Mutating an antibody Fv against archaeal S-adenosylmethionine decarboxylase proenzyme

Target sequence: MGALGYNIFADMYGCDNVLDDVEYLRGVMKEAAIKGNMSIVRTIFHRYETHGVTGVVIVKESHLAIHTWPEYSFASVDIFLCGTKSNPYEALKYIELKLRPKKVYTHSIERGMAIEYERIK

Starting Fv, with heavy (HC) and light (LC) chains each numbered sequentially: VH: EVQLVESGGGLVQPGGSLRLSCAASGFTFSNNRTHWVRQAPGKGLEWVASIYTNGSRTSYADSVKGRFTISADTSKNTAYLQMNSLRAEDTAVYYCAREVYDFDDRTPYNPRLQYWGQGTLVTVSS VL: DIQMTQSPSSLSASVGDRVTITCRASQSIYDELAWYQQKPGKAPKLLIYSASNLQSGVPSRFSGSRSGTDFTLTISSLQPEDFATYYCQQGFTPPPKLTFGQGTKVEIK

The two are predicted to dock like this:
Amino acid sequence: MGALGYNIFADMYGCDNVLDDVEYLRGVMKEAAIKGNMSIVRTIFHRYETHGVTGVVIVKESHLAIHTWPEYSFASVDIFLCGTKSNPYEALKYIELKLRPKKVYTHSIERGMAIEYERIK
Amino acid sequence: EVQLVESGGGLVQPGGSLRLSCAASGFTFSNNRTHWVRQAPGKGLEWVASIYTNGSRTSYADSVKGRFTISADTSKNTAYLQMNSLRAEDTAVYYCAREVYDFDDRTPYNPRLQYWGQGTLVTVSS
Amino acid sequence: DIQMTQSPSSLSASVGDRVTITCRASQSIYDELAWYQQKPGKAPKLLIYSASNLQSGVPSRFSGSRSGTDFTLTISSLQPEDFATYYCQQGFTPPPKLTFGQGTKVEIK
Repeated sequence: MGALGYNIFADMYGCDNVLDDVEYLRGVMKEAAIKGNMSIVRTIFHRYETHGVTGVVIVKESHLAIHTWPEYSFASVDIFLCGTKSNPYEALKYIELKLRPKKVYTHSIERGMAIEYERIK
Repeated sequence: EVQLVESGGGLVQPGGSLRLSCAASGFTFSNNRTHWVRQAPGKGLEWVASIYTNGSRTSYADSVKGRFTISADTSKNTAYLQMNSLRAEDTAVYYCAREVYDFDDRTPYNPRLQYWGQGTLVTVSS
Repeated sequence: DIQMTQSPSSLSASVGDRVTITCRASQSIYDELAWYQQKPGKAPKLLIYSASNLQSGVPSRFSGSRSGTDFTLTISSLQPEDFATYYCQQGFTPPPKLTFGQGTKVEIK
């Protein structure tokens, strides 16, 4: 009610051997945004020379990000959203089905509380 | 113009080996999945194996694991299927097919097998 | 493993008929299903991808739809050139493994 937006963070452990596949990850993250009822603006994905992928999907509702460590079978997923029309848990559900982590930890945080930005004007 | 051409099929005895080739031409994007799909006489389609055109990320159907090896030569735009320990049930027309997807950031990825070769016949018979 | 159950296995119909072919996935695959047409002696041809998207160059009498795990290919008015076998295909399973339905043979009376 009193926040401008919120983050959801998901740490995904024990993922399938797909975390170094930049095109697969791009497809997964784009589809996840769509399943979460988001409107994609742009994507940027980078595969590092050594290992891993960093990707961002910019949506009208803000963004999704993924960082992977194939050597640890680990992926971190960040979703930042403004408003309530999107369904970030549907997006995470899709990502989990495609990366198949053995364990997922999530938590969220609200951003831009009205009590603070109104008080500090 | 986009083309896929299979070659290397033929008659071989059980326990023998063959190597199939799938030569691609006319593609402007180089790192898509190439698939082998086979069809036994009078039967349906069966997926066999896949690889990215850069030679990475191989996958196999259970029916061929340990006997077939898929590979790619990116300099020749060609995928290969090395078939060892062939059995009568491997008799089929072998197609190669190439995955395509949408590159527009704003649309779904939509992976699909848009391009297919004409197929090459492998007959395993004594 | 995801199984694709395709029905019917064959059908006969007259030119002009509306024809429907169904596939059922053994679990949710979202919209990740394609339909192919294969004529005797020819390679398969992509008709529909992502459940309902018509491939470029495919006549508009072909359409695809989804309800849950049930997928339908529809030919609104069967033409003589539509005599063929039709296959559904999923690619949802990671690492991507493809599964085809058993096929539906469409014969023109």

All structures and binding effects here are model predictions, and experiments might show something different.

1. The first mutant is HC Y101K + LC D31N. In the starting parent, HC Y101 grazes target E23 and LC D31 forms a salt bridge with target K35. Predicted affinity is far lower, and the Fv cannot be placed reliably. Asparagine lacks the bridging charge and lysine lacks the aromatic ring, so either may be responsible.

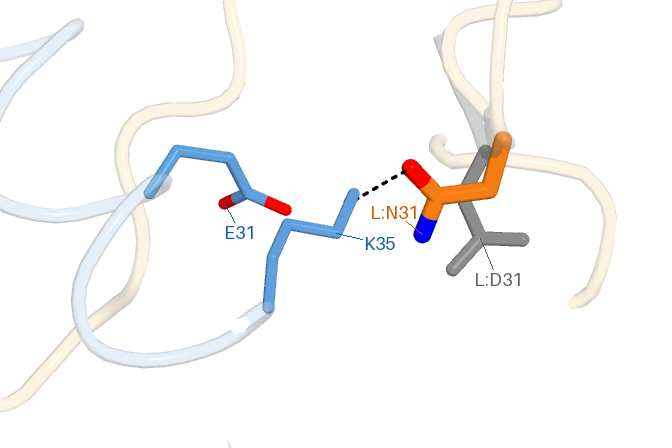
LC D31N near target E31 and K35, with the old side chain gray, the new one orange and target residues blue. Dashes in these pictures mark polar contacts in a single prediction; the description keeps to bonds found in a majority of the models.

2. LC F92S + LC P94V alters CDR-L3. LC F92 rests against target Y94, L97 and K98, and LC P94 against target K98 and R100. The pair is predicted to destabilize the complex. Serine keeps only a backbone hydrogen bond to target K98, valine shifts toward target V18 and Y24, and LC P96 loses target Y24. Reduced hydrophobic cover and a looser loop are plausible causes.

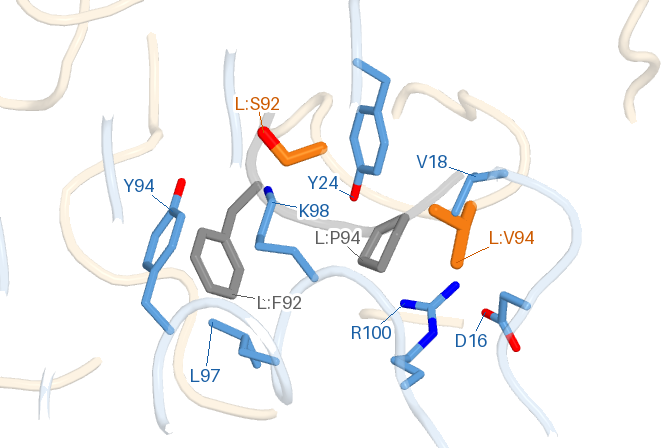
LC F92S and P94V with target V18, Y24, Y94, L97, K98 and R100.

3. HC Y101L + HC D105W changes two CDR-H3 residues. HC Y101 just reaches target E23, while HC D105 lies along a target strand at R42 and T43, hydrogen-bonding to the backbone and side chain of T43. The result is a large predicted loss, with no dependable binding mode. Bulky tryptophan probably cannot reproduce aspartate's bonds, though the leucine may also contribute.

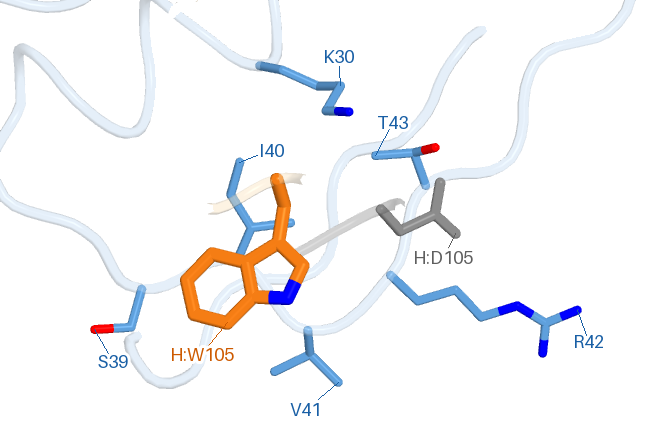
HC D105W, overlaid on the parent's pose, near target V41, R42 and T43.

4. In HC R106K + LC F92E, the original arginine leans on target V41 and the phenylalanine covers target Y94, L97 and K98. This mutant is predicted to diminish binding sharply, and its position is uncertain. Lysine preserves the charge, so placing glutamate on a largely hydrophobic helix patch seems the likelier culprit.

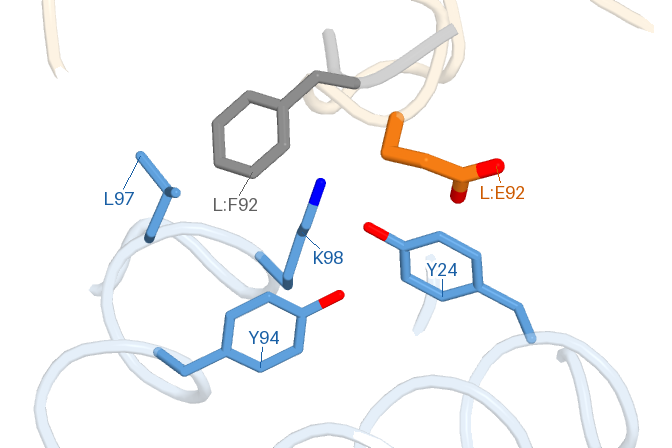
LC F92E beside target Y24, Y94, L97 and K98.

5. HC T107W + LC P96I replaces a threonine whose backbone bonds to target K30 and a proline that touches target Y24. Predicted affinity is much lower, and no convincing complex emerges. Tryptophan's bulk or the loss of proline's rigidity could distort the loops.

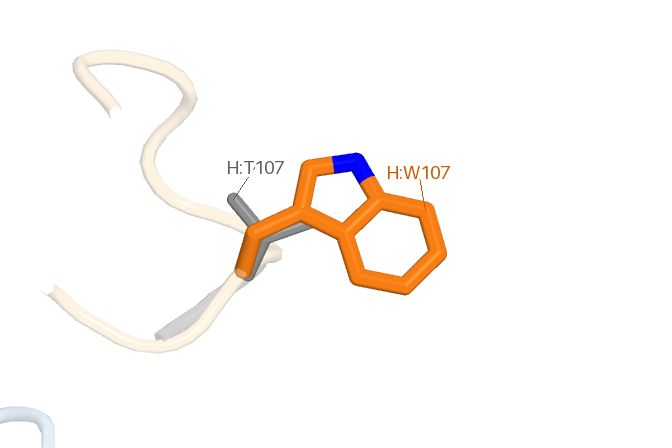
HC T107W, with no target residue near enough to be drawn.

6. HC F103D + LC L98Y changes residues in CDR-H3 and CDR-L3 that have no consistent target contact. The mutant is predicted to boost binding and becomes the parent. HC D103 forms a salt bridge and a backbone hydrogen bond with target R26. HC D105 now bridges to that arginine too, and HC R106 bonds to the backbone of target V41. Engaging R26 probably helps, although LC Y98, still without steady contact, could act indirectly.

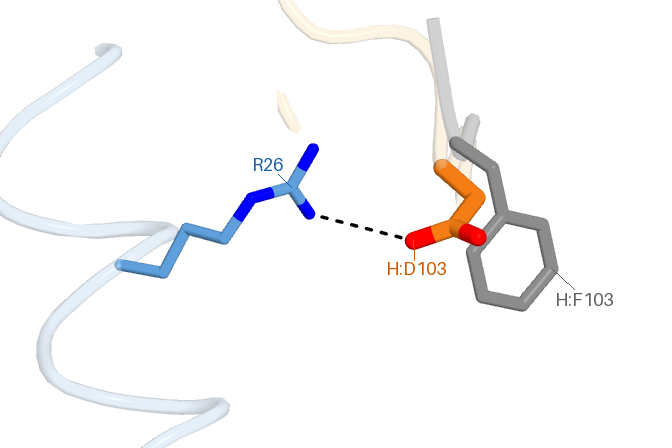
HC F103D next to target R26.

7. HC Y101T + LC P94E removes a light touch on target E23 and the proline that sits against target K98 and R100. It is predicted to destabilize the complex severely, leaving the docking unresolved. Glutamate might seem suited to those basic neighbors, but proline's shape, or the tyrosine ring, may matter more than charge.

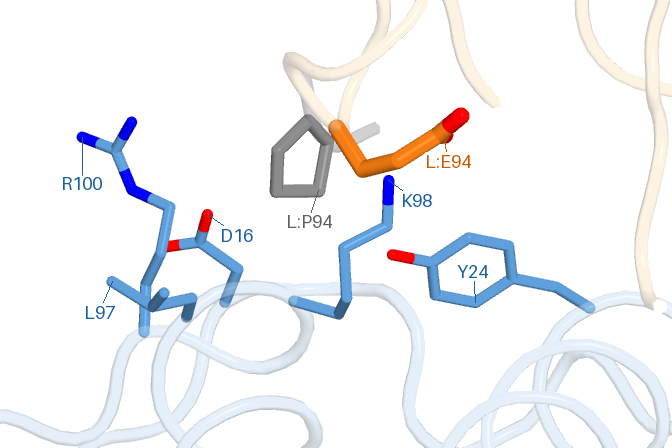
LC P94E near target D16, Y24, K98 and R100.

8. HC R57I + HC D105Q comes next. HC R57, in CDR-H2, bonds to the backbone of target N17 and touches target D21, while HC D105 links target R26 with R42 and T43. A large predicted loss follows. Isoleucine keeps only the D21 contact, and glutamine gives up the R26 salt bridge and the bond to the T43 side chain. HC Y52 and HC D103 also lose hydrogen bonds, suggesting that both polar networks suffer.

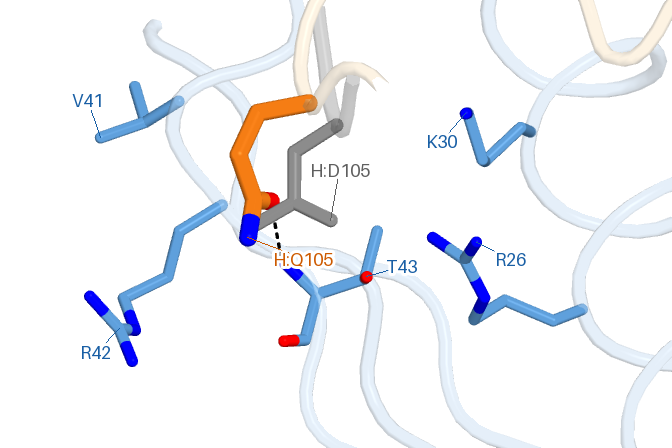
HC D105Q with target R26, R42 and T43.

9. HC D104N + HC D105S neutralizes adjacent aspartates, the first bonded through its backbone to target K30, the second engaging target R26, R42 and T43. Predicted affinity is far lower, with no trustworthy arrangement of the partners. Even small polar replacements fall short together, perhaps because this basic surface favors negative charge.

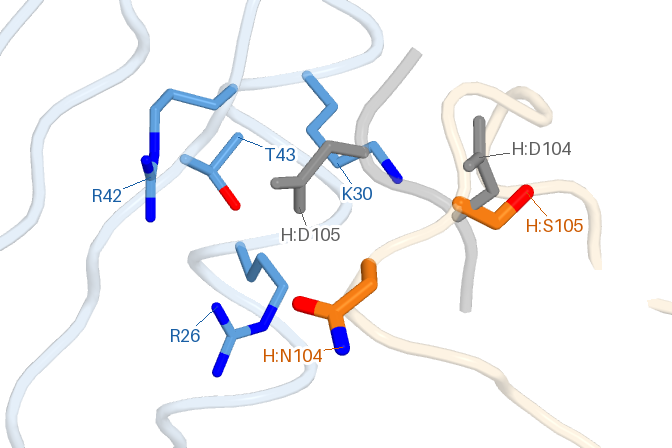
HC D104N and D105S near target R26, K30, R42 and T43.

10. LC E32V + LC F92V affects neighbors on one target helix. LC E32, in CDR-L1, hydrogen-bonds to target Y94 and pairs with target K98, and LC F92 lies against target L97 and K98. The mutant is predicted to diminish binding greatly and cannot be docked reliably. Valine offers neither glutamate's charge nor phenylalanine's broad face, which may leave this helix poorly held.

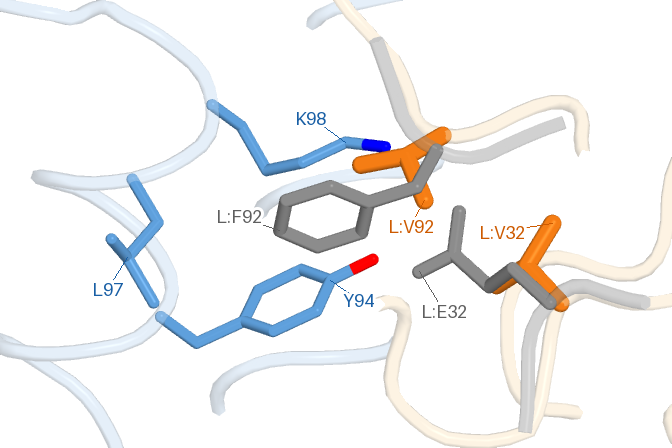
LC E32V and F92V, overlaid on the parent's pose, beside target Y94, L97 and K98.

11. HC D105L + LC P94F exchanges the aspartate at target R26 and T43 and the proline at target K98 and R100. This brings a steep predicted loss and an uncertain placement. Leucine's side chain cannot make aspartate's polar bonds, and phenylalanine may reshape CDR-L3.

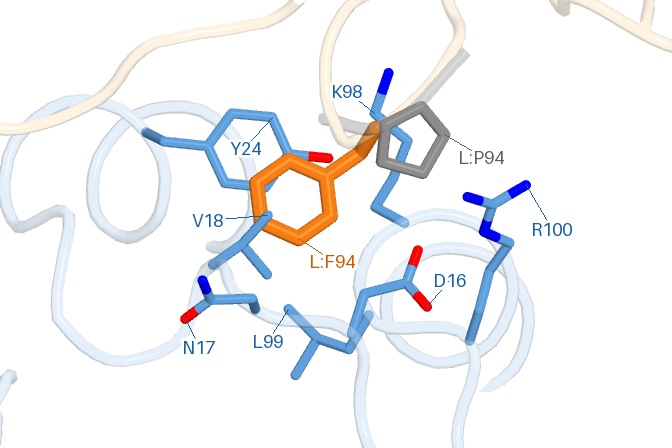
LC P94F, overlaid on the parent's pose, near target Y24, K98 and R100.

12. HC D102H + HC D105L replaces one aspartate that only brushes target K30 and another that bonds to target R26 and T43. Predicted affinity is much lower, and no clear binding mode appears. Stripping two negative charges from a loop facing basic residues is a likely cause.

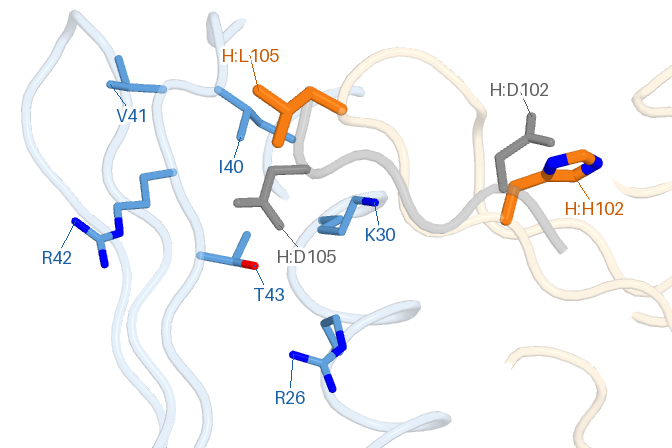
HC D102H and D105L with target R26, K30, R42 and T43.

13. HC Y52S + HC R57T shortens two CDR-H2 side chains. HC Y52 bonds to target D21 and touches target E23, while HC R57 reaches target D21 and the backbone of N17. The mutant is predicted to stabilize the complex and becomes the parent. Serine scarcely meets D21, but threonine keeps the N17 bond. HC S56 gains contacts with target N17 and D20, and HC Y101 settles against target E23. Smaller residues may let the loop approach more closely, outweighing the accompanying loss of the salt bridge between LC D31 and target K35.

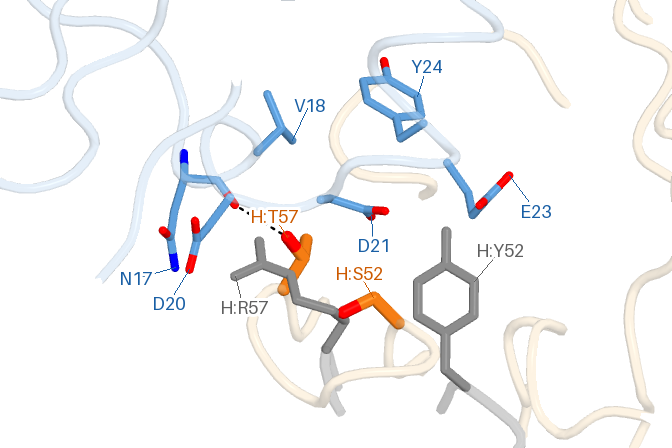
HC Y52S and R57T near target N17, D20, D21 and E23.

14. HC N54Y + HC D105F substitutes aromatics for an asparagine bonded to the backbone of target D20 and the aspartate at target R26 and T43. It is predicted to destabilize the complex strongly. Tyrosine meets target R47 and phenylalanine meets target I40 and V41, while HC S56 and HC D103 lose backbone bonds. The new packing apparently cannot replace the polar anchors.

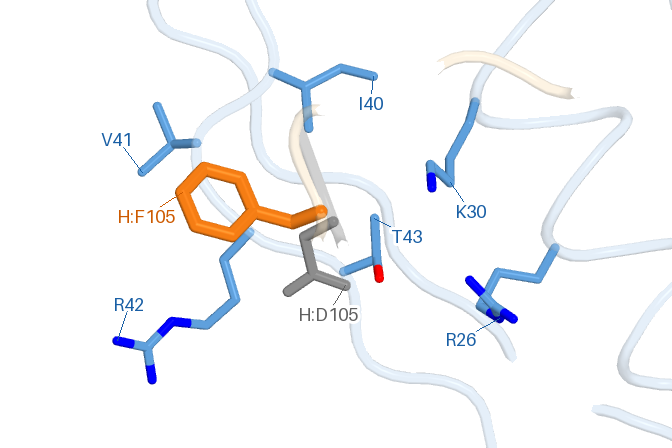
HC D105F beside target R26, I40, V41 and T43.

15. In HC D103S + HC P108G, the original aspartate pairs with target R26 but lies near the like-charged target E23, and the proline rests on target I34. Predicted affinity is essentially unchanged, so the parent stays. Serine keeps the backbone bond to R26, glycine only skims the helix, HC D102 bonds to target K30, and LC D31 regains its salt bridge. These gains, with relief of the E23 repulsion, may offset the lost contacts.

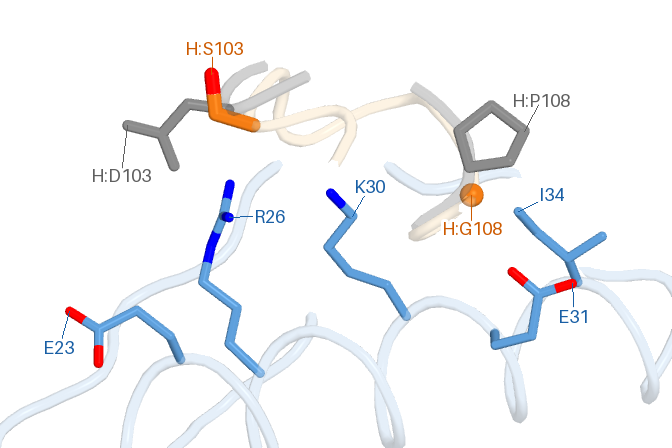
HC D103S and P108G with target E23, R26, K30, E31 and I34.

16. HC D105Q + HC Y109R changes the aspartate at target R26 and T43 and a CDR-H3 tyrosine lying over target G27 and E31. The predicted loss is large. Glutamine keeps both T43 hydrogen bonds, and arginine pairs with target E23 but sits close to the positive target R26. Neither HC 103 nor HC 105 now bridges to R26, which suggests that charge pairing there matters.

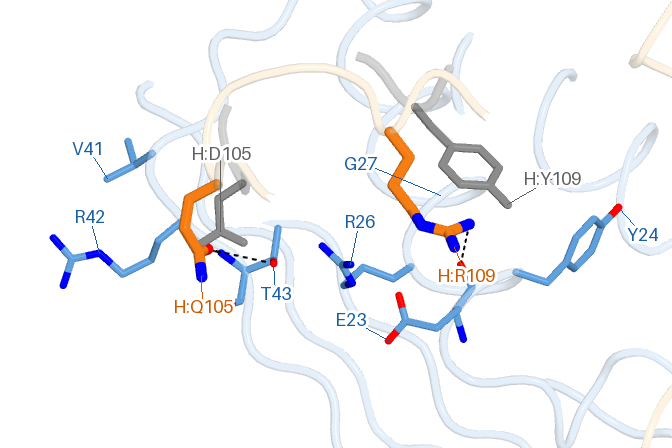
HC D105Q and Y109R near target E23, R26, G27 and T43.

17. HC T57H + HC D105F replaces the threonine bonded to the backbone of target N17 and the aspartate holding target R26 and T43. It is predicted to diminish binding heavily. Histidine touches target D20 and D21, phenylalanine lies along target I40 to R42, and HC S56 and HC Y101 lose contacts. Trading polar bonds for bulk probably costs grip in both loops.

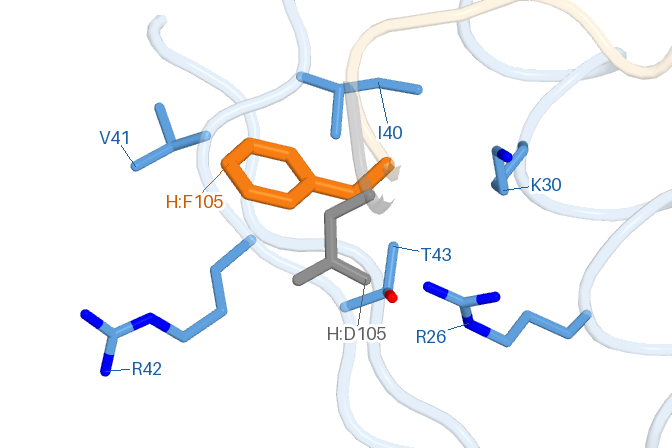
HC D105F with target R26, I40, V41, R42 and T43.

The best design is the thirteenth mutant, carrying HC Y52S + HC R57T + HC F103D + LC L98Y. Its interface is modelled with confidence, and its predicted affinity is far higher than the starting Fv's.

Final sequence: VH: EVQLVESGGGLVQPGGSLRLSCAASGFTFSNNRTHWVRQAPGKGLEWVASISTNGSTTSYADSVKGRFTISADTSKNTAYLQMNSLRAEDTAVYYCAREVYDDDDRTPYNPRLQYWGQGTLVTVSS VL: DIQMTQSPSSLSASVGDRVTITCRASQSIYDELAWYQQKPGKAPKLLIYSASNLQSGVPSRFSGSRSGTDFTLTISSLQPEDFATYYCQQGFTPPPKYTFGQGTKVEIK

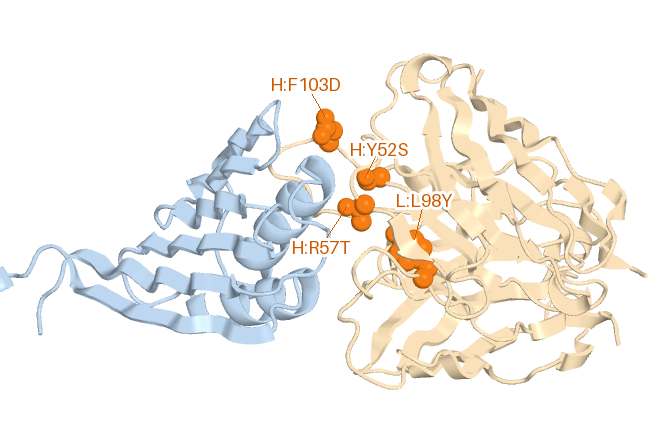
The final complex, with the target pale blue, the Fv pale orange and the mutated side chains as orange spheres.

Against this target, the predictions favor an acidic CDR-H3 facing target R26, K30 and the strand at T43. Aspartate at HC 105 has the strongest support: every mutant replacing it shows a large predicted loss, though each also carries another mutation. HC 103 appears to accept aspartate or serine, both keeping a backbone bond to target R26, and HC 108 seems to tolerate glycine. Tyrosines at HC 101 and HC 109 are best retained against the helix bearing target E23 and G27.

At the target's N17 to D21 loop, the predictions favor small polar residues at HC 52, 54, 56 and 57, with HC R33 pairing with target D21. At the target's Y94 to K98 helix and its surroundings, they favor aromatic LC Y30 and LC F92, acidic LC E32, and prolines at LC 94 and LC 96. They disfavor swapping polar anchors for bulky side chains, placing positive charge beside target R26, and removing the rings from CDR-L3.